User: What surface of the target does this binder cover? The target is a 23S rRNA (guanine(745)-N(1))-methyltransferase from Microbulbifer.

Target sequence: MIWQCPHCNHLLSLEKQSWRCSNGHSFDRAKEGYVNLLPVQQKRSREPGDSADMLAARRRFLDAGYYRPLAESICAQLATAGNGDRPLLLDIGCGEGYYVRTLAESGWPSANIFGVDIAKAGIRLAAKRQPQANFAVGSSFHLPVADNSVDALLRVFAPGPAEELVRVLKPGGILLDVSPGPDHLWSLKSRLYETPQRHTAPAAISGFESIGESRCQFDLNIHGNEAVRDFLAMTPFAWKGRTEARQSLEQQDGLQLEADFLLRQFIKPAADGILE

Starting binder, a 72-residue minibinder: YDENALEDLKEFAKHIGKKDKEIEELIEELIKATEDGDEKAVNELYEEIMIRADDNNYGFYFVNGILYDIVT

The two are predicted to dock like this:
């Protein structure tokens, strides 16, 4: 059990339909099975906004398998992580849970997979689609996760302080970080910007030792106008896409793009003077 | 950070500021913190912006995509 009270940092225990800490803080389990450990403070809009449409577009695009080579590489690299009897994995910034589902399909026991994301709508969908996995709405900068509680961390295109990663990962645990490589979507960038920039090498992650690096590169051949529109809705062009360039792209019956992902493996060294 | 993402964020801030001045101000603070190299401020502002975007249905995954290119 890894969920931690965001108020007092004590472990949470599930009692019927409520997660409770020893100090009496209580968090209801949603009907979909997730827990909100970052309660909504103010909800001003009553209508579905752009978030619902973008979530649906993202879901359709990923479910169509366009990022399957990345998903397979992630699963392969995490296959041997956590050499214990019940290795626990946390997906930080899990969104609607595409990689959680892929890990479950690859053989990770669903009960040992945890996902955290700040977006409630994504977590709700993830919990509904993968009800045996564990989801929480929470901060990636103040993870609602106990110290030294997980054997593996996955982070795909999500920011967050290295201190939180070090804190929640067990000594000897594995972090897999996925970021865009220098060629990722270069042909699209060249159409969008006068002076396009390549992704640079990502910074080292403090508190970890690098144990491997690889690239996952593949042709991203998008077929059909719906898939083109779904992909574009996930880009900065969802805002600027009323320009002539976006209008031209939105009319395409396909796009031939390139994917380039950098996968970096890290290990948390053994604790040696924990208080320092 | 990607300068094109920074320009996209500035355009987005002007647009969203028409209906939510507070998120515009948060985004402007994030831009300045990014330019100053203040990692702690960038992280705190990123989260505050994302919480507000989710709470108000401002296209959460779109906002996150823009911000990711800046904060990483």
């Amino acid at each position: 059990m890894i969920w931690q009270c965001p108020h007092c940092n004590h472990l949470l225990s599930l009692e019927k339909q409520s997660w409770r800490c020893s100090n009496g803080h209580s968090f209801d389990r949603a009907k979909e099975g997730y827990v909100n450990l970052l309660p909504v403070q103010q909800k001003r809009s009553r209508e579905p906004g752009d978030s619902a449409d973008m979530l649906a577009a993202r879901r359709r695009f990923l479910d169509a398998g366009y990022y399957r080579p990345l998903a397979e590489s992630i699963c392969a690299q995490l296959a041997t992580a956590g050499n214990g009897d019940r290795p626990l994995l946390l997906d930080i910034g899990c969104g609607e849970g595409y990689y959680v589902r892929t890990l479950a399909e690859s053989g990770w026991p669903s009960a040992n997979i945890f996902g955290v994301d700040i977006a409630k709508a994504g977590i709700r969908l993830a919990a509904k689609r993968q009800p045996q996995a564990n989801f929480a709405v929470g901060s990636s900068f103040h993870l609602p996760v106990a110290d030294n509680s997980v054997d593996a961390l996955l982070r795909v295109f999500a920011p967050g302080p290295a201190e939180e990663l070090v804190r929640v990962l067990k000594p000897g645990g594995i972090l897999l970080d996925v970021s865009p490589g220098p060629d990722h979507l270069w042909s699209l960038k060249s159409r969008l910007y006068e002076t396009p920039q390549r992704h640079t090498a990502p910074a080292a992650i403090s508190g970890f030792e690098s144990i491997g690096e690889s690239r996952c590169q593949f042709d991203l051949n998008i077929h059909g106008n719906e898939a083109v529109r779904d992909f574009l809705a996930m880009t900065p062009f969802a805002w600027k896409g009323r320009t002539e360039a976006r209008q031209s792209l939105e009319q395409q019956d396909g796009l031939q793009l390139e994917a380039d992902f950098l996968l970096r493996q890290f290990i948390k060294p053994a604790a040696d003077g924990i208080l320092e | 950070y990607d300068e094109n993402a920074l320009e996209d964020l500035k355009e987005f801030a002007k647009h969203i500021g028409k209906k939510d001045k507070e998120i515009e101000e948060l985004i402007e603070e994030l831009i300045k913190a990014t330019e100053d190299g203040d990692e702690k401020a960038v992280n705190e502002l990123y989260e505050e912006i994302m919480i507000r975007a989710d709470d108000n249905n401002y296209g959460f995954y779109f906002v996150n995509g823009i911000l990711y290119d800046i904060v990483t």

Expert: It covers a broad surface of helices and loops. The binder's first helix lies along target Y193, W239 and K240, its third crosses I118, S139 and F141, and its fourth meets M54, L55, F157 and P159. All structures and outcomes here are computed predictions, and none is an experimental measurement.

User: What does N4->D do to the starting binder?

Expert: Predicted binding is reduced. Binder N4, in the first helix, rests against target Y193 and hydrogen-bonds to the backbone of T195. Aspartate keeps the Y193 contact but loses that bond, plausibly because it lacks the amide's hydrogen donor. Binder E3 also loses its backbone hydrogen bond to target Q197. The starting design stays.

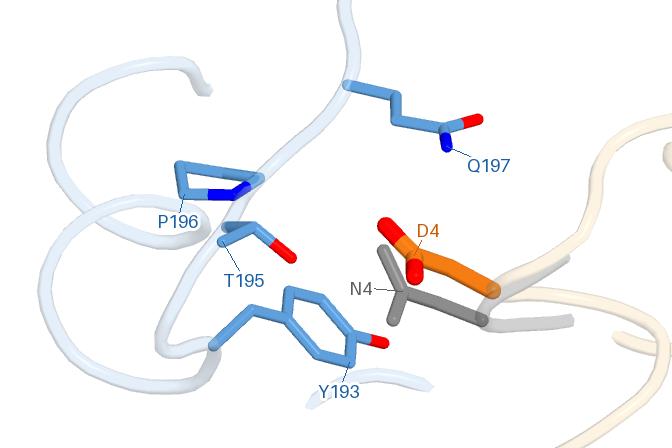
N4->D near target Y193, T195 and Q197, with the old side chain gray, the new one orange and target residues blue. Here and below, any dashes link polar atoms that lie close in one sampled model; the text goes by what most predictions agree on, which may be fewer bonds.

User: What about E11->R + E47->Y + N56->E?

Expert: The modelled interaction gets weaker. In the first helix, binder position 11 leaves target K240 and puts a positive charge beside target R242, while binder D8 loses its salt bridge to K240. In the third helix, Y47 still touches target S139 and F141 but gives up the S139 hydrogen bond and the I118 contact. Binder E56 only brushes target R44, where asparagine sat snugly. Repulsion and lost polar bonds could both matter, but no edit can be singled out, and none is kept.

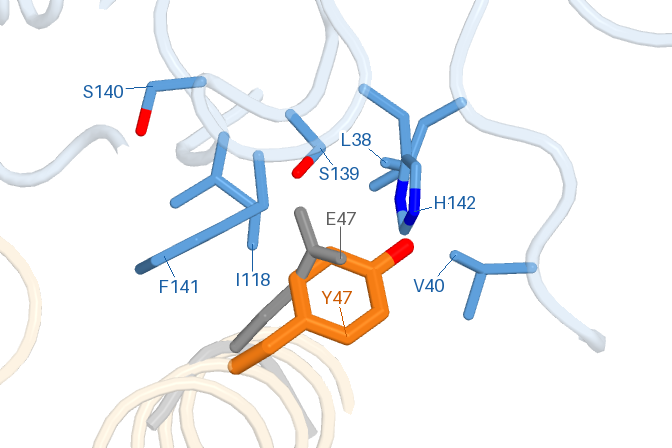
E47->Y with target I118, S139 and F141.

User: And H15->E?

Expert: This edit is predicted to strengthen binding. Binder H15, in the first helix, lies against target W239, whereas glutamate only grazes it. Elsewhere, binder N57 gains contact with target S51, and binder Y68 with target P159. An acid may suit the positive charge around target K240, but the local contacts do not explain the gain. This becomes the best design so far, and E15 carries forward.

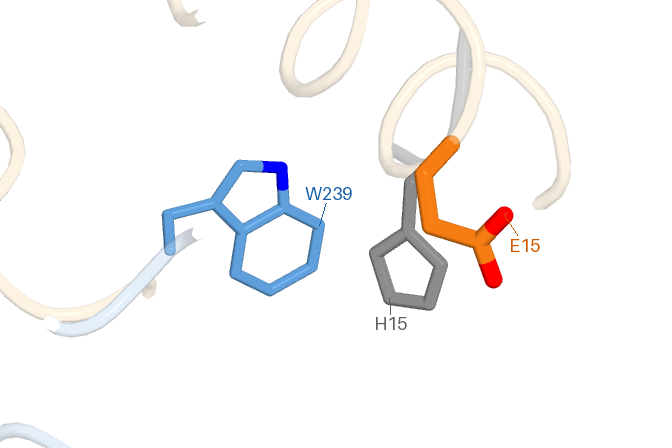
H15->E beside target W239.

User: How does N4->Q + N43->Y + E47->D compare with that?

Expert: Predicted binding is essentially unchanged. In the binder's third helix, Y43 reaches beyond target F141 to G160 and P161, and the shorter D47 keeps the hydrogen bond to S139. However, binder Q4 loses the bond to the target T195 backbone, and binder E3 loses its bond to Q197. Gains and losses may cancel. Glutamine retains an amide, so side-chain length probably matters at position 4 too. These edits are not kept.

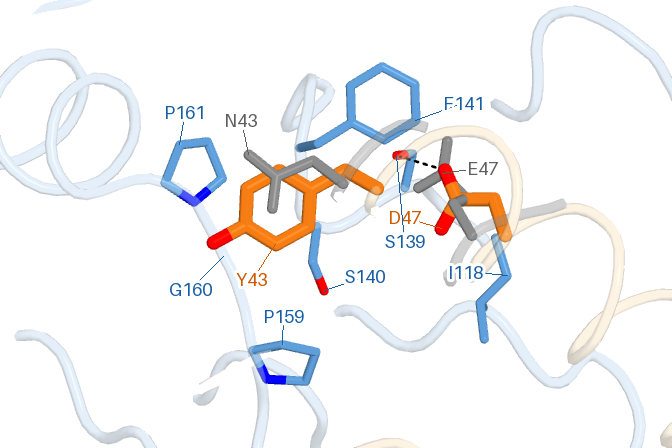
N43->Y + E47->D with target S139, F141, G160 and P161.

User: What happens with E44->K?

Expert: The charge reversal is predicted to be harmless, with no gain either. Binder position 44, in the third helix, has no steady target contact as either residue, which probably explains the tolerance. Binder V71 slips off target P159 without evident cost. The best design so far keeps E44.

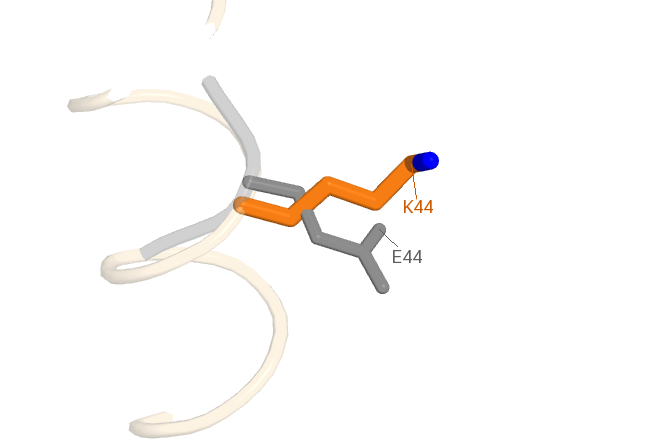
E44->K, with no target residue close enough to be drawn.

User: And T72->L, at the binder's C-terminus?

Expert: It is predicted to weaken binding. Threonine and leucine both only skim target P159, so the larger hydrophobic group finds no extra packing. Binder Y61 gains target G95, but binder Y68 loses P159. That loss may contribute, although position 72's own contacts offer no explanation. T72 stays.

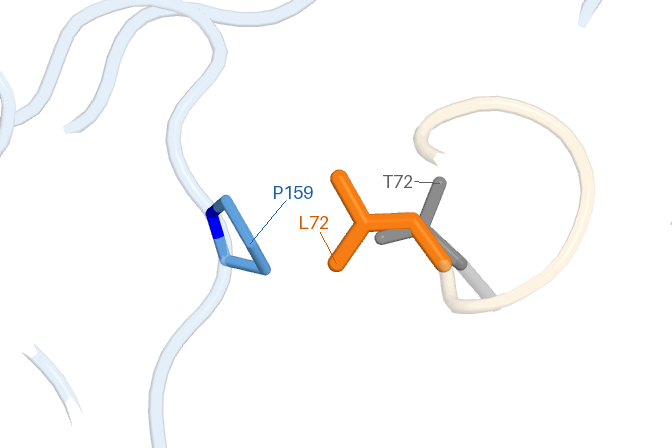
T72->L near target P159.

User: What does E47->D do alone?

Expert: The modelled interaction is about as strong as before. Binder D47 preserves the hydrogen bond to target S139 and the contact with F141, and it also touches I118. Either acid seems able to reach the serine hydroxyl. The edit is not adopted here.

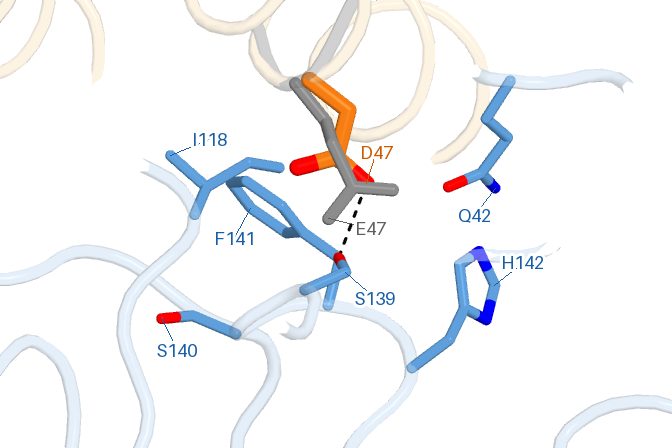
E47->D with target I118, S139 and F141.

User: What about E39->K + N43->Y + E47->D?

Expert: Predicted binding is improved. Binder Y43 spreads across target F141, G160 and P161, where asparagine reached only F141, and D47 holds the S139 hydrogen bond. Binder I51 also picks up target Q42. Binder position 39, in the third helix, has no steady target contact before or after.

A broad ring suits a phenylalanine and proline surface, so Y43 is a plausible contributor. Still, the same edits at 43 and 47 give no gain alongside N4->Q. Retaining N4, adding K39, or both could account for the difference. All three edits carry forward with E15 as the best design so far.

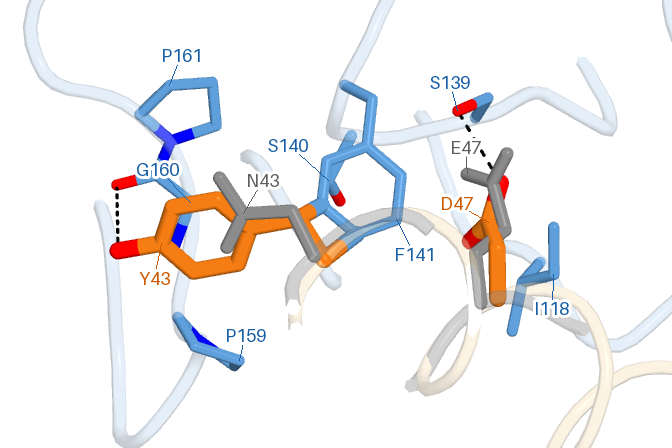
N43->Y + E47->D against target S139, F141, G160 and P161.

User: How does E44->K + G59->S + Y61->Q fare on that design?

Expert: This variant is predicted to be harmful. Binder Y61, in the fourth helix, nestles among target M54, L55, R58 and M234, while glutamine retains only R58. Binder S59, in the preceding loop, makes fuller contact with target M54 than glycine does, and K44 still has no steady partner. Binder Y43 also loses target G160. Removing a ring from a largely hydrophobic patch is the likeliest cause, though that edit is not isolated. None is kept.

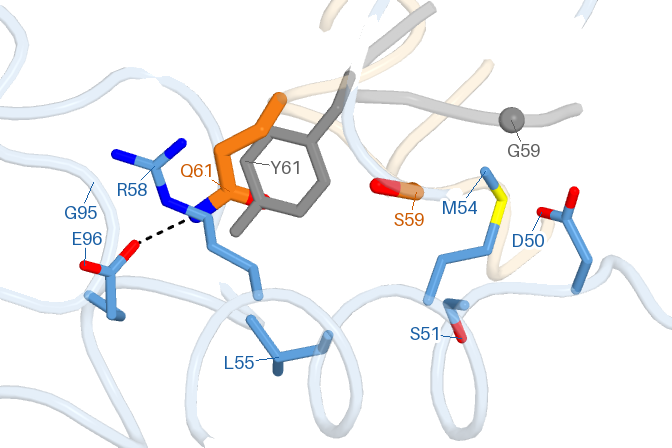
G59->S + Y61->Q with target M54, L55 and R58.

User: And D55->E?

Expert: It makes no real difference to predicted binding. Binder D55, in the third helix, forms a salt bridge with target R44. Glutamate simply rests against that arginine, while its backbone hydrogen-bonds to the backbone of target G49. One polar interaction may compensate for the other. D55 stays.

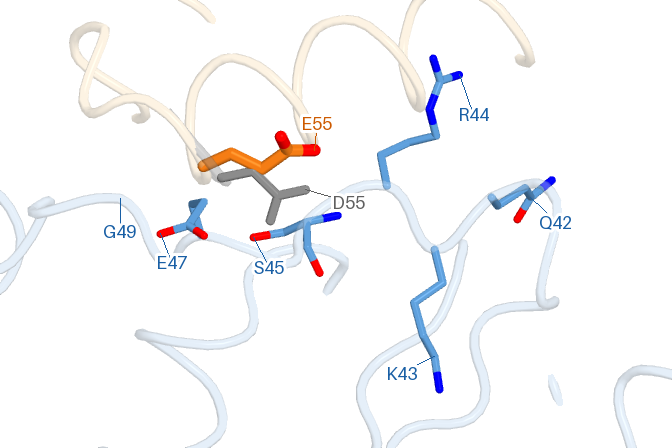
D55->E near target R44 and G49.

User: What about the same substitution near the N-terminus, D2->E?

Expert: Here the modelled interaction weakens. Binder D2 forms a salt bridge with target K189 and touches Q197, but glutamate keeps only Q197. The charge is the same, so the longer side chain probably places it less well. Farther away, binder I51, Y61 and Y68 lose target Q42, M54 and P180, respectively. D2 is retained.

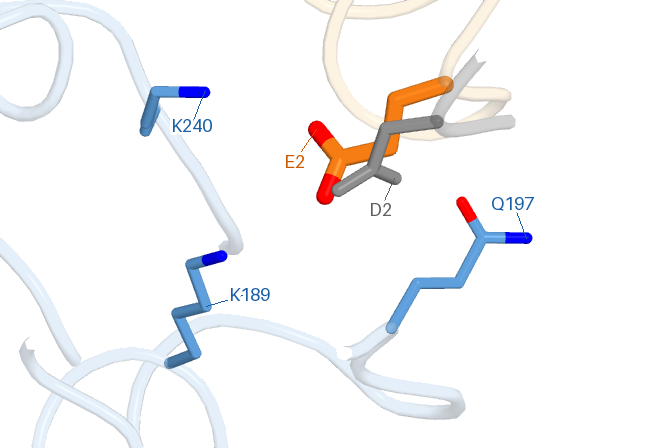
D2->E with target K189 and Q197.

User: What does G59->S do by itself?

Expert: Predicted binding stays about level. Serine again fills in against target M54. Binder M50 gains target I118 as binder F60 loses it, which looks like an even trade. This tolerance, together with that of E44->K on the earlier design, points further to Y61->Q as the costly edit in their combined variant. G59 stays.

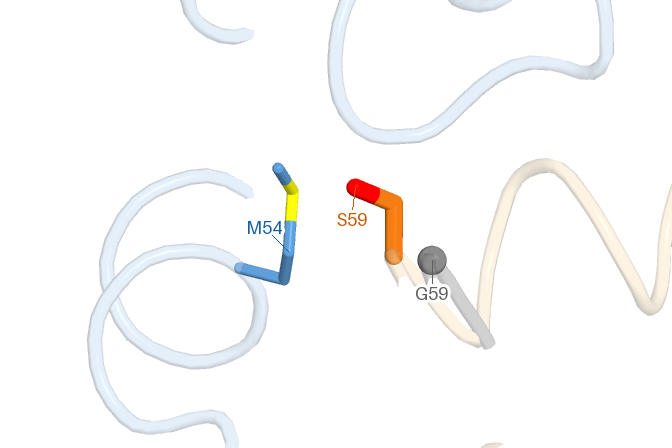
G59->S beside target M54.

User: And F12->R?

Expert: The prediction is for weaker binding. Binder F12, in the first helix, lies against target W239. Arginine still touches it, but a flexible, charged chain is probably a poorer partner for tryptophan than an aromatic ring, particularly near target K240. Binder D47, F60 and Y61 also lose target F141, I118 and M54, respectively, suggesting a wider shift. F12 is kept.

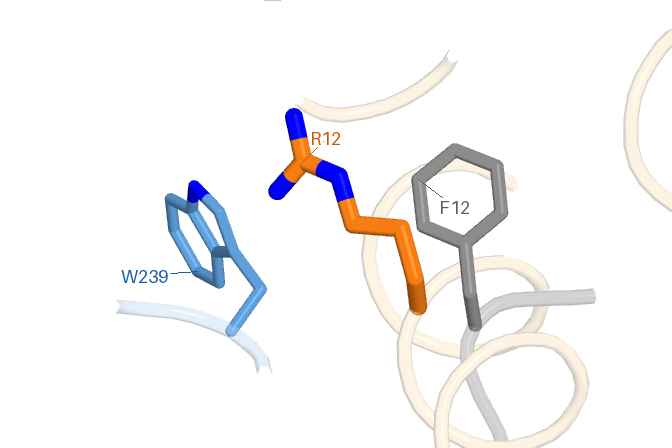
F12->R against target W239.

User: What about Y43->M?

Expert: This edit is predicted to be neutral. Methionine at binder position 43 keeps target F141 and P161 and gives up G160. A sizeable hydrophobic side chain therefore seems sufficient, with no need for a ring or hydroxyl. Y43 remains.

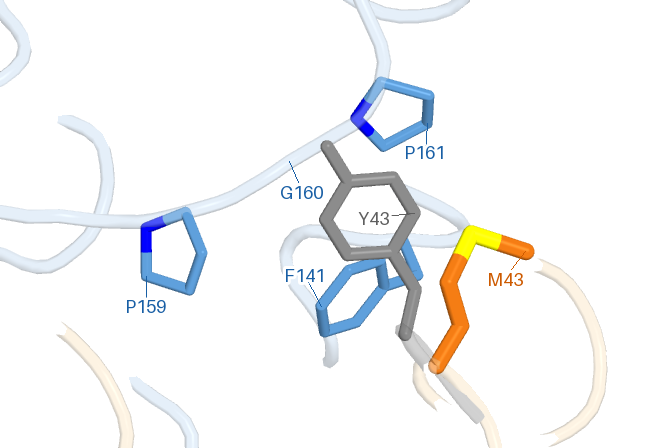
Y43->M with target F141, G160 and P161.

User: Which design is best overall, and what does this target want from a binder?

Expert: The best carries H15->E + E39->K + N43->Y + E47->D. It is predicted to bind better than the start, and its modelled interface is confident.

Final sequence: YDENALEDLKEFAKEIGKKDKEIEELIEELIKATEDGDKKAVYELYDEIMIRADDNNYGFYFVNGILYDIVT

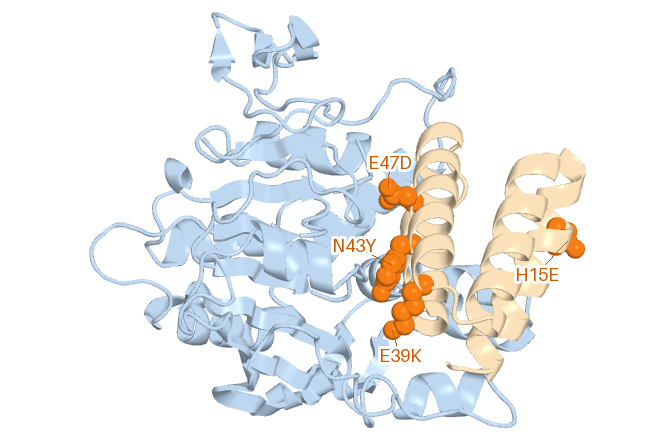
The final complex, with the target pale blue, the binder pale orange and side chains that differ from the start as orange spheres.

Near the binder's N-terminus, the predictions favor short, well-placed polar groups: D2 for target K189 and N4 for the target T195 backbone. Binder D8 bonds with target Y193 and K240, though it is never edited. Beside target W239, they favor aromatic F12 over arginine, and glutamate over histidine at binder position 15.

In the third helix, they favor tyrosine or methionine at binder position 43, over target F141 and P161. Either acid serves at 47, facing target S139, and at 55, facing target R44. In the fourth helix, binder Y61 appears to need its ring for the patch around target M54, L55 and M234. Binder F60, F62 and Y68 add aromatic packing, but their alternatives are untested.

The predictions argue against lengthening D2, losing the N4 hydrogen bond, replacing F12 or Y61 with polar chains, and putting leucine at 72. Less certainly, they discourage positive charge next to target R242 and a bulky residue at binder position 47 that forfeits the bond to S139.